A minibinder for a Tsukamurella S1 peptidase domain

The target was a peptidase S1 domain-containing protein from Tsukamurella, and the sequence used may represent just one domain of it.

Target sequence: MAEGTRTSSSLRRWTRCLLATAALGLVAAPNALAAPVAPAPPSPNTSAPAQPAPGAPSTPKPAPGAPAPATPPPPANPAPTSVAPGERIDILQRSLGGGRFESLQCTMGFAVTAPNGERLGVTAGHCGSAEQPVGVKKWIVGEVVQSVAPKVTEDPKRPGHFSPTDPFQPDWATFRLTDPTVKLLASSPQIAPRSTGVARPGDPVCQLGSVNGHRCGTVTKVMNDWVVTDIVTKQGDSGGPLIRTTDNAALGIITDAVTVTDSETGDVQQQLTQYYSINAVLRAAGNARLATR

The starting design was a 78-residue minibinder: MEKKRYLIEIEPKGNDRTKTFSFMEVDENNKPIKPVPFEVGEKLLQAIPDDAKKFVITDLTDEELKDVDKIRDKLKKK

Predicted starting complex, target first:
């Protein structure tokens, strides 16, 4: 999450920053977190592989464009039954008093399993702090568990706008579902990780953000626990998954967009996206494991 | 049962990814009576159109507020 208007405290004042500066173009550079991460959890049910379910709609048996039966329209904002990698989440930031509240749009990255067996979703840390409610489709379905967000300072030229104090700071959060009728899915049609991986420059990758959608590009740089790609990202995509397309390895979550400018002309040369490594998230979350089912 | 009237307002704050929600019980002239708790506001929000910026819901009892489908039924009668 970009941020140009934040207080100096990364914990309590981060929520003010998120509301004021959730913007593309934030420069972020985390320090690496060093510990290696356990591999994705084993699949306890691999001995009976679910071939694509017989009813899985893997084929274009293109229904002739028969119009959908005239069922009643679904209710506006039906209760969700799941949340999956790349889906929009909204995190309630604060009460403003007087019946007023603020929320921030972000994206679910991956599902993971904590060492105690709890299934958690991952998103960017600047999306919310511990205990903040997590919503899907206007339904509160969960809450933030852990959050590590970049420390920020207020831009003296633009009050209320904050930027990270240093590039390359850790930026991750986990959330749990509190609604037992909602499932945290390990995959979506466009993002189906098989494992975790370590990014290398040149890797072909795709991401899924709730705003800019499914976008693909190339890893341009790797620094400790950070990945950079040439994919363009928009605000609200924060937390979304990055996957390597050659092996479907989960690589990281979207944290920031960076603009590269020519120092002599001021011209924008490129927009890049920064990601925090999924392996770093797993280690920092107490050696959690990536969920792949 | 007492029927109440609610005003819901939704505004972007700064960029379009941060939003402010306001939930208020109002009188017949849409003047504020008292703020609404978030849990109640959540149900009102679930019932109104996704693109609404300002929306009034009338004739709701406290019992109807517990069920989003009942709120939606009131909206269809308009």
């Amino acid at each position: 999450m970009a941020e140009g208007t934040r207080t100096s405290s990364s914990l309590r004042r981060w929520t003010r920053c998120l509301l004021a500066t959730a913007a593309l173009g934030l420069v972020a550079a985390p320090n690496a977190l060093a510990a290696p991460v356990a591999p994705a959890p084993p699949s306890p049910n691999t001995s009976a592989p679910a071939q694509p379910a017989p009813g899985a709609p893997s084929t274009p048996k293109p229904a002739p464009g028969a119009p959908a039966p005239a069922t009643p329209p679904p209710p506006a904002n039906p209760a969700p039954t799941s949340v999956a990698p790349g889906e929009r989440i909204d995190i309630l930031q604060r009460s403003l008093g007087g019946g007023r509240f603020e929320s921030l749009q972000c994206t679910m990255g991956f599902a993971v399993t904590a060492p105690n067996g709890e299934r958690l979703g991952v998103t960017a840390g600047h999306c919310g702090s511990a205990e903040q409610p997590v919503g899907v489709k206007k339904w509160i379905v969960g809450e933030v568990v852990q959050s590590v967000a970049p420390k920020v300072t207020e831009d003296p030229k633009r009050p209320g706008h904050f930027s990270p104090t240093d590039p390359f700071q850790p930026d991750w959060a986990t959330f749990r579902l509190t609604d037992p009728t909602v499932k945290l899915l390990a995959s979506s049609p466009q993002i189906a990780p098989r494992s975790t991986g370590v990014a290398r420059p040149g890797d072909p990758v795709c991401q899924l953000g709730s705003v800019n959608g499914h976008r693909c590009g190339t890893v341009t740089k790797v620094m400790n626990d950070w990945v950079v790609t040439d994919i363009v990202t928009k605000q609200g995509d924060s937390g979304g998954p990055l996957i390597r397309t050659t092996d479907n390895a989960a690589l990281g979550i979207i944290t920031d967009a960076v603009t590269v400018t020519d120092s002599e002309t001021g011209d924008v040369q490129q927009q890049l996206t920064q990601y925090y490594s999924i392996n770093a998230v797993l280690r920092a979350a107490g050696n959690a494991r990536l969920a792949t089912r | 049962m007492e029927k109440k009237r609610y005003l819901i307002e939704i505004e972007p704050k700064g960029n379009d990814r941060t939003k402010t929600f306001s939930f208020m019980e109002v009188d017949e002239n849409n003047k504020p009576i008292k703020p609404v708790p978030f849990e109640v506001g959540e149900k009102l929000l679930q019932a109104i159109p996704d693109d609404a910026k300002k929306f009034v819901i009338t004739d709701l009892t406290d019992e109807e507020l517990k069920d989003v489908d009942k709120i939606r039924d009131k909206l269809k009668k308009k």

The site centred on a target strand running from Arg100 to Gln105. Around it lay the hydrophobic side chains of Leu92, Trp139 and Ile140, and loops bearing Ala76, Asn77, Lys138, Val211 and Gln235. The binder paired its second strand with that target strand, and set its first helix against the stretch from Lys138 to Ile140.

Every structure here, and every verdict on binding, came from computation rather than from experiment. Each mutant was made from the best design so far, called the working design, and was compared with it.

Mutant 1. The substitutions were R17K and F21M. The binder's Arg17, in a loop, lay against the target's Gln105, Val211, Gln235 and Gly236, and hydrogen-bonded to the Gln235 backbone. Its Phe21, in the second strand, paired backbone to backbone with the target's Phe101. Together the changes were predicted to stabilize the complex, and this became the working design. The pose shifted, with Lys17 keeping the packing but losing the bond to Gln235, and Met21 keeping the strand pairing. These contacts did not explain the gain, and neither substitution could be credited alone.

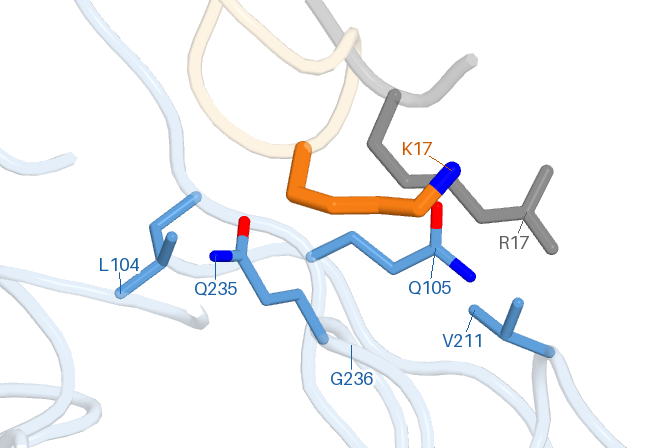
R17K beside the target's Gln105, Val211, Gln235 and Gly236, with the old side chain gray, the new one orange and target residues blue. Throughout, dashed lines are the polar contacts of just the one model drawn; only those that persist from model to model count as bonds in the text.

Mutant 2. K17L put a branched hydrocarbon in place of the binder's new lysine, which touched those same four target residues and shared a backbone hydrogen bond with Gln105. The prediction was a less stable complex, so Lys17 stayed. In a shifted pose, leucine held the backbone bond but no longer touched Val211. It was probably too short to span this patch.

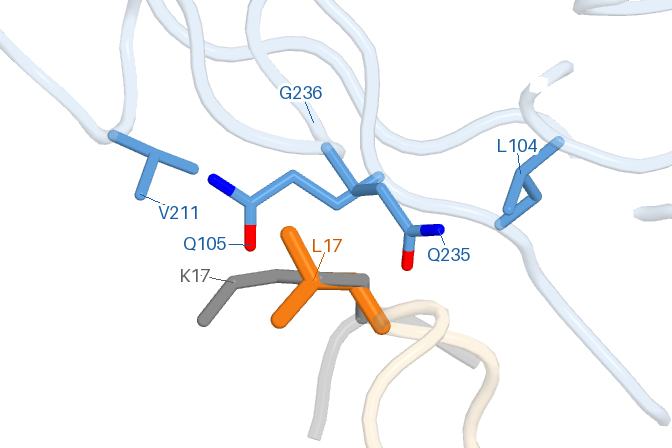
K17L among the target's Gln105, Val211, Gln235 and Gly236.

Mutant 3. K17Y tried an aromatic ring at the same binder position, where lysine stretched across to the target's Val211. Predicted stability was essentially unchanged, and the working design stood. Tyrosine retained all of lysine's partners, although the pose moved and several contacts elsewhere came or went. Taken with leucine, this suggested that reach mattered more here than positive charge.

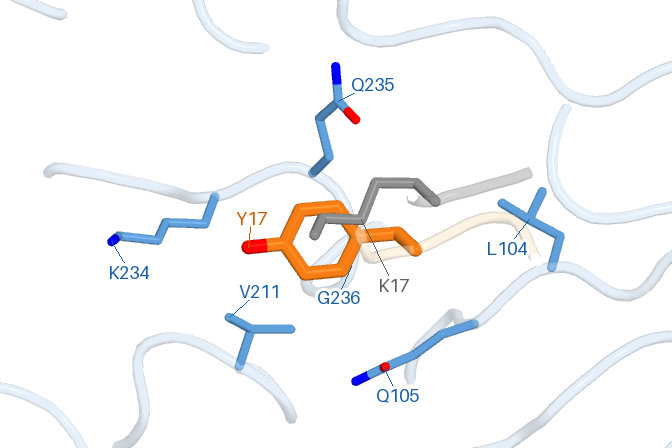
K17Y with the target's Gln105, Val211, Lys234, Gln235 and Gly236.

Mutant 4. E39I and E42D both fell in the binder's first helix. Glu39 only grazed the target's Ser47, whereas Glu42 rested on the target's Ile140 and hydrogen-bonded to its backbone. The pair was predicted to destabilize the complex severely and was dropped. No reliable binding arrangement emerged. Aspartate, one carbon shorter than glutamate, may have fallen short of Ile140, but the isoleucine could equally have been responsible.

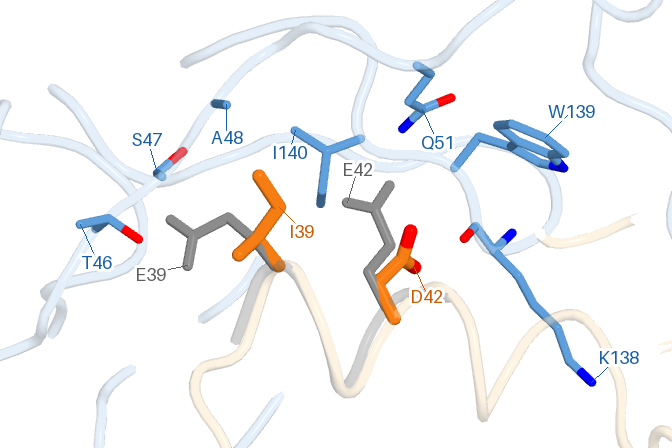
E42D and E39I, overlaid on the earlier pose, near the target's Ser47, Lys138, Trp139 and Ile140.

Mutant 5. Q46L came one turn further along that helix. The binder's Gln46 packed against the target's Lys138 and Trp139, hydrogen-bonded to the Lys138 backbone, and used its own backbone to bond with Asn77. A large predicted destabilization followed, and glutamine was retained. The mutant could not be placed on the target with confidence. Leucine has no side-chain amide, so the likely cost was the bond to the Lys138 backbone.

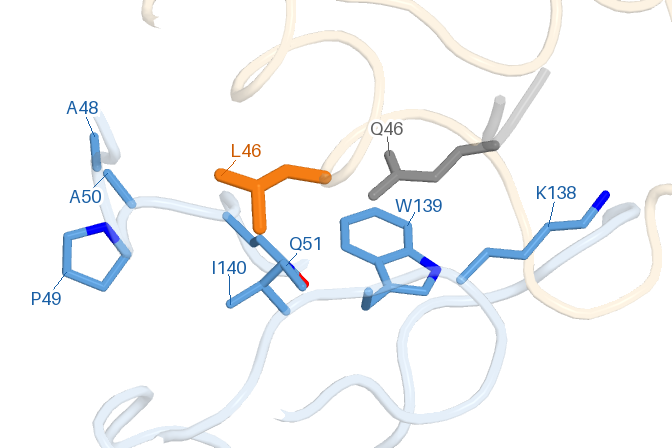
Q46L, overlaid on the earlier pose, beside the target's Lys138, Trp139 and Ile140.

Mutant 6. This one combined K19R and R72F. The binder's Lys19 paired through its backbone with the target's Ser103 and sat near the like-charged Arg88. Arg72, in the binder's second helix, touched the target's Asn77 and hydrogen-bonded to the backbones of Ala76 and Asn77. The complex was predicted to be far less stable, and neither change was kept. In the altered pose, Arg19 still paired with Ser103, remained near Arg88 and added a bond to the target's Ser47. Phe72 lay against the target's Pro74, Pro75 and Ala76 but could not form arginine's hydrogen bonds. That loss plausibly contributed, though the two effects were not separated.

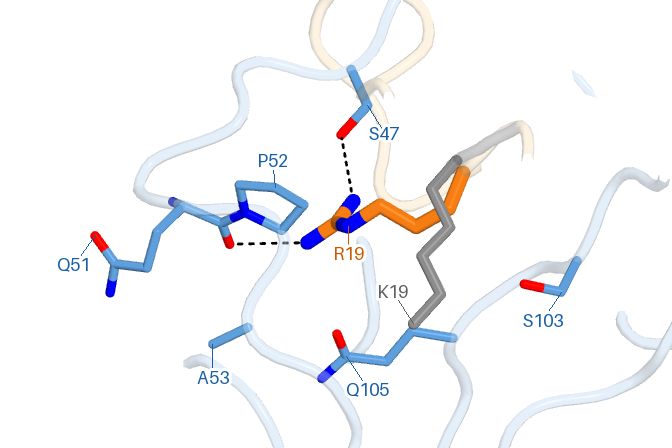
K19R near the target's Ser47, Ser103 and Gln105, with the old binder overlaid on the new pose.

Mutant 7. I48F enlarged a binder loop residue whose backbone hydrogen-bonded to the target's Asn77 and Lys138. It was predicted to destabilize the complex greatly, so Ile48 remained. No dependable pose was found. Phenylalanine offers the same backbone groups, so the old contacts gave no direct explanation, but the bulkier ring may have disturbed the shape of the loop.

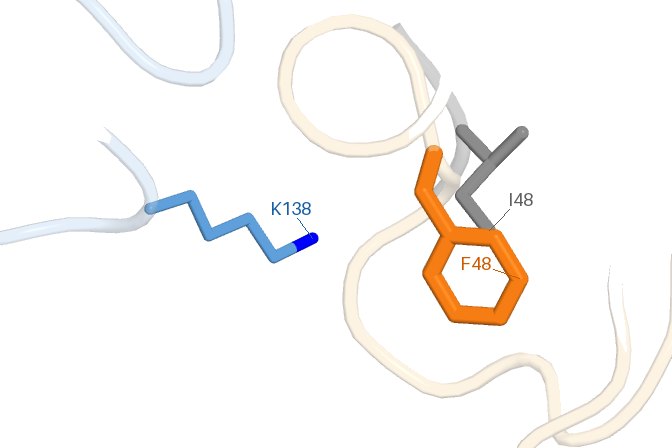
I48F, overlaid on the earlier pose, next to the target's Lys138.

Mutant 8. K13W and F38W introduced two tryptophans. The binder's Lys13, in a loop, formed a salt bridge with the target's Glu102. Its Phe38, in the first helix, nestled against the target's Leu92, Phe101 and Ile140. Predicted stability fell steeply, and the mutant was set aside. Its position on the target was uncertain. Trp13 could not supply the salt bridge and Trp38 may have crowded the hydrophobic patch, and either could account for the result.

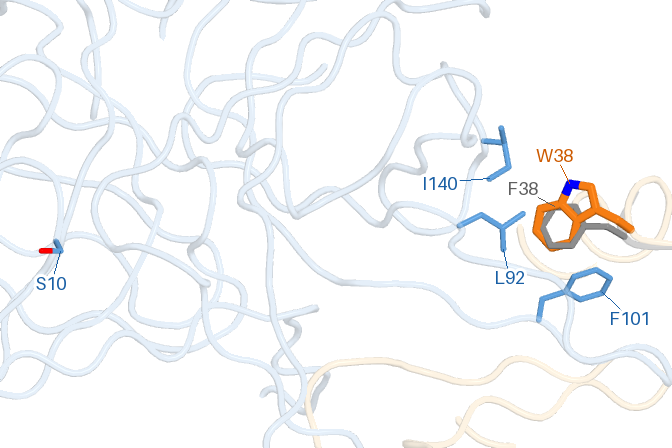
F38W with the target's Leu92, Phe101 and Ile140.

Mutant 9. R72D reversed the charge of the binder arginine that bonded to the backbones of the target's Ala76 and Asn77. This substitution was predicted to destabilize the complex, and Arg72 was kept. The pose shifted, Asp72 merely brushed the target's Pro75 and Ala76, and several contacts elsewhere disappeared. Like phenylalanine, aspartate cannot donate side-chain hydrogen bonds to backbone carbonyls, which suggested that this target loop favored a long donor.

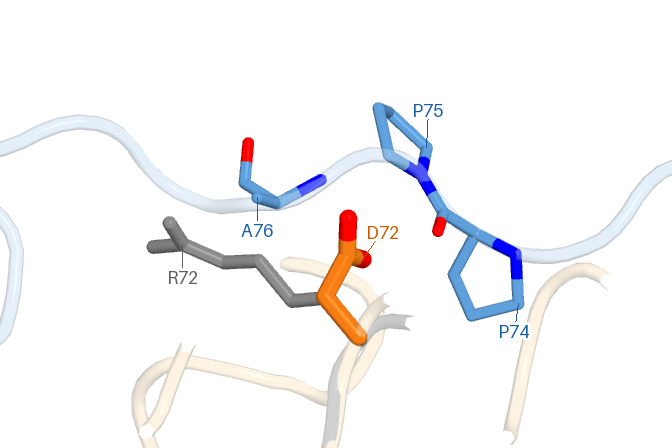
R72D near the target's Pro74, Pro75 and Ala76, with the old binder overlaid on the new pose.

Mutant 10. K43Q and D50L each removed a charge from the binder. Lys43, in the first helix, scarcely met the target's Ala50, while Asp50, in a loop, made a salt bridge with the target's Lys138. Much weaker binding was predicted, leaving the working design as it was. The mutant yielded no trustworthy pose. Loss of the salt bridge was the more obvious suspect, but neither substitution was tested alone.

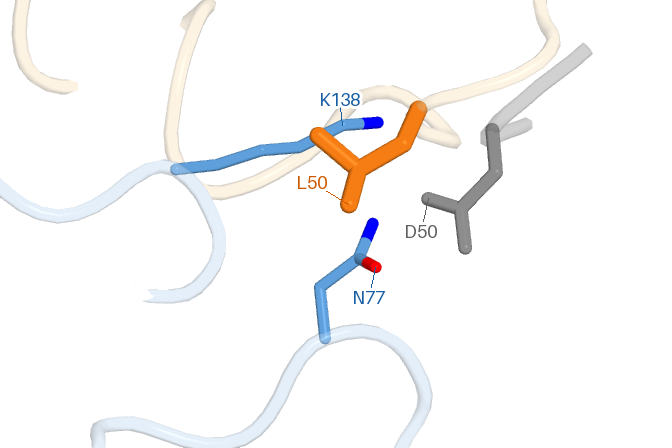
D50L, overlaid on the earlier pose, beside the target's Asn77 and Lys138.

Mutant 11. E39D shortened the binder glutamate that skimmed the target's Ser47, while preserving its charge. It was predicted to leave the complex about as stable as before and was not adopted. Asp39 made no lasting target contact, and the shifted pose lost a bond from the binder's Asn15 to the target's Gln235. Side-chain length seemed to matter little at position 39.

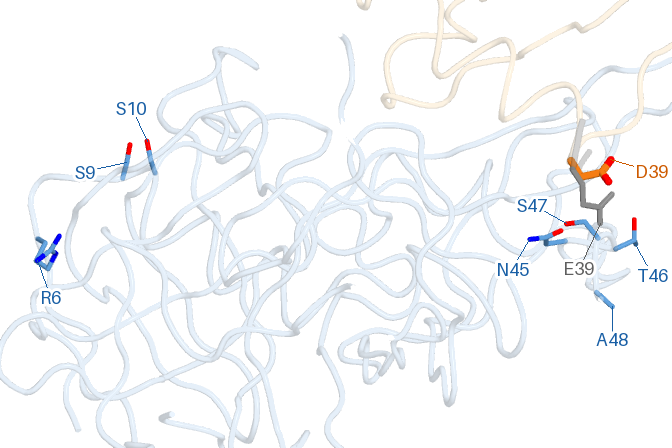
E39D with the target's Arg6, Ser9, Ser10 and Ser47.

Mutant 12. E39L made the same binder residue, with its marginal contact to the target's Ser47, hydrophobic. The complex was predicted to be strongly destabilized, so Glu39 stayed. The pose moved, and leucine, like aspartate, found no consistent partner. Direct contacts therefore did not explain the difference. An acidic or polar group may have been needed here, which would also fit the isoleucine in mutant 4.

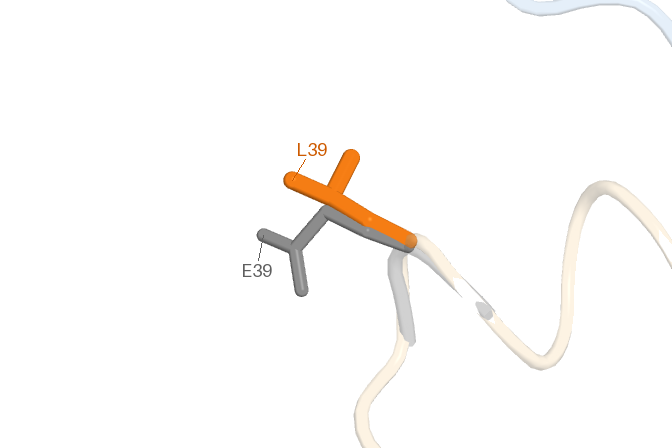
E39L, with the old binder overlaid on the new pose and no target residue close enough to draw.

Mutant 13. K13Q neutralized the binder lysine that bridged to the target's Glu102. M21F restored the original phenylalanine where Met21 paired with the target's Phe101. Together they were predicted to destabilize the complex sharply, and both were discarded. No convincing pose resulted. Phe21 had been compatible with a pose in the starting design, and both mutants lacking Lys13 fared badly. That pointed toward the salt bridge, although each carried a second substitution.

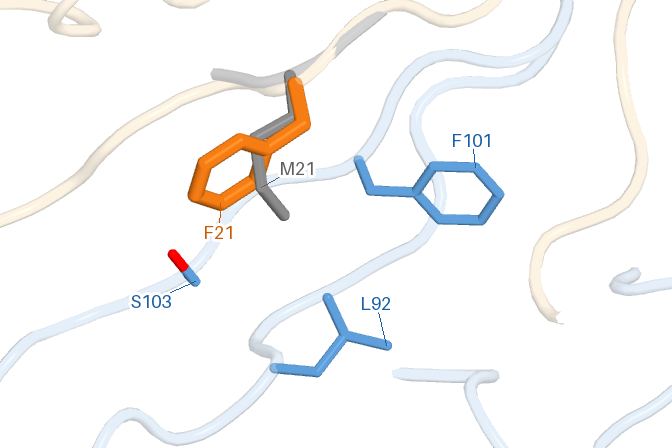
M21F, overlaid on the earlier pose, near the target's Leu92, Phe101 and Ser103.

Mutant 14. K43R exchanged one positive side chain for another in the binder's first helix, where lysine had only fleeting contact with the target's Ala50. It was predicted to stabilize the complex and became the working design. Arg43 itself made no persistent target contact. As the pose shifted, the binder's Asp50 gained a backbone hydrogen bond to the target's Lys138, Leu45 lost one, and Arg72 settled against the target's Pro75. The benefit therefore appeared to be indirect.

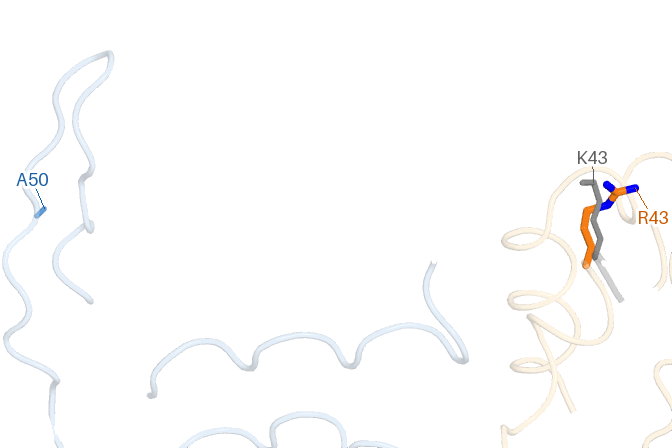
K43R near the target's Ala50.

The best design overall was mutant 14, carrying R17K, F21M and K43R. Its complex was predicted to be far more stable than the starting one, and its interface was modelled with confidence.

Final sequence: MEKKRYLIEIEPKGNDKTKTMSFMEVDENNKPIKPVPFEVGERLLQAIPDDAKKFVITDLTDEELKDVDKIRDKLKKK

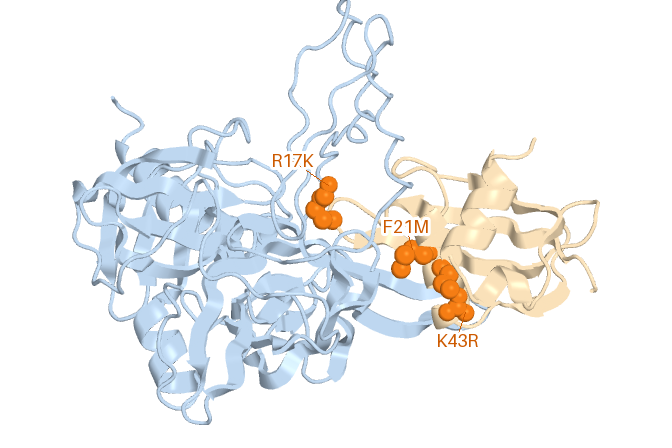
The final complex, with the target pale blue, the binder pale orange and the side chains changed from the start as orange spheres.

The predictions favored a binder that paired its backbone at positions 17, 19, 21 and 23 with the target's Gln105, Ser103, Phe101 and Gly99. At position 17 they favored a side chain long enough to reach the target's Val211, with lysine and tyrosine serving about equally. The binder's Phe38 covered the hydrophobic patch of Leu92, Phe101 and Ile140, while its Glu42, Gln46 and Arg72 offered long polar side chains to the target's backbone. Lys13 and Asp50 supplied charges complementary to the target's Glu102 and Lys138. The evidence for Gln46 and Arg72 came from single substitutions, whereas that for Lys13, Phe38, Glu42 and Asp50 came only from pairs.

Away from direct contact, the predictions favored an acidic residue at binder position 39 and arginine at 43. They argued against leucine at 17, 39 or 46, phenylalanine at 48 and aspartate at 72, and more broadly against trading this interface's hydrogen bonds and salt bridges for hydrophobic bulk.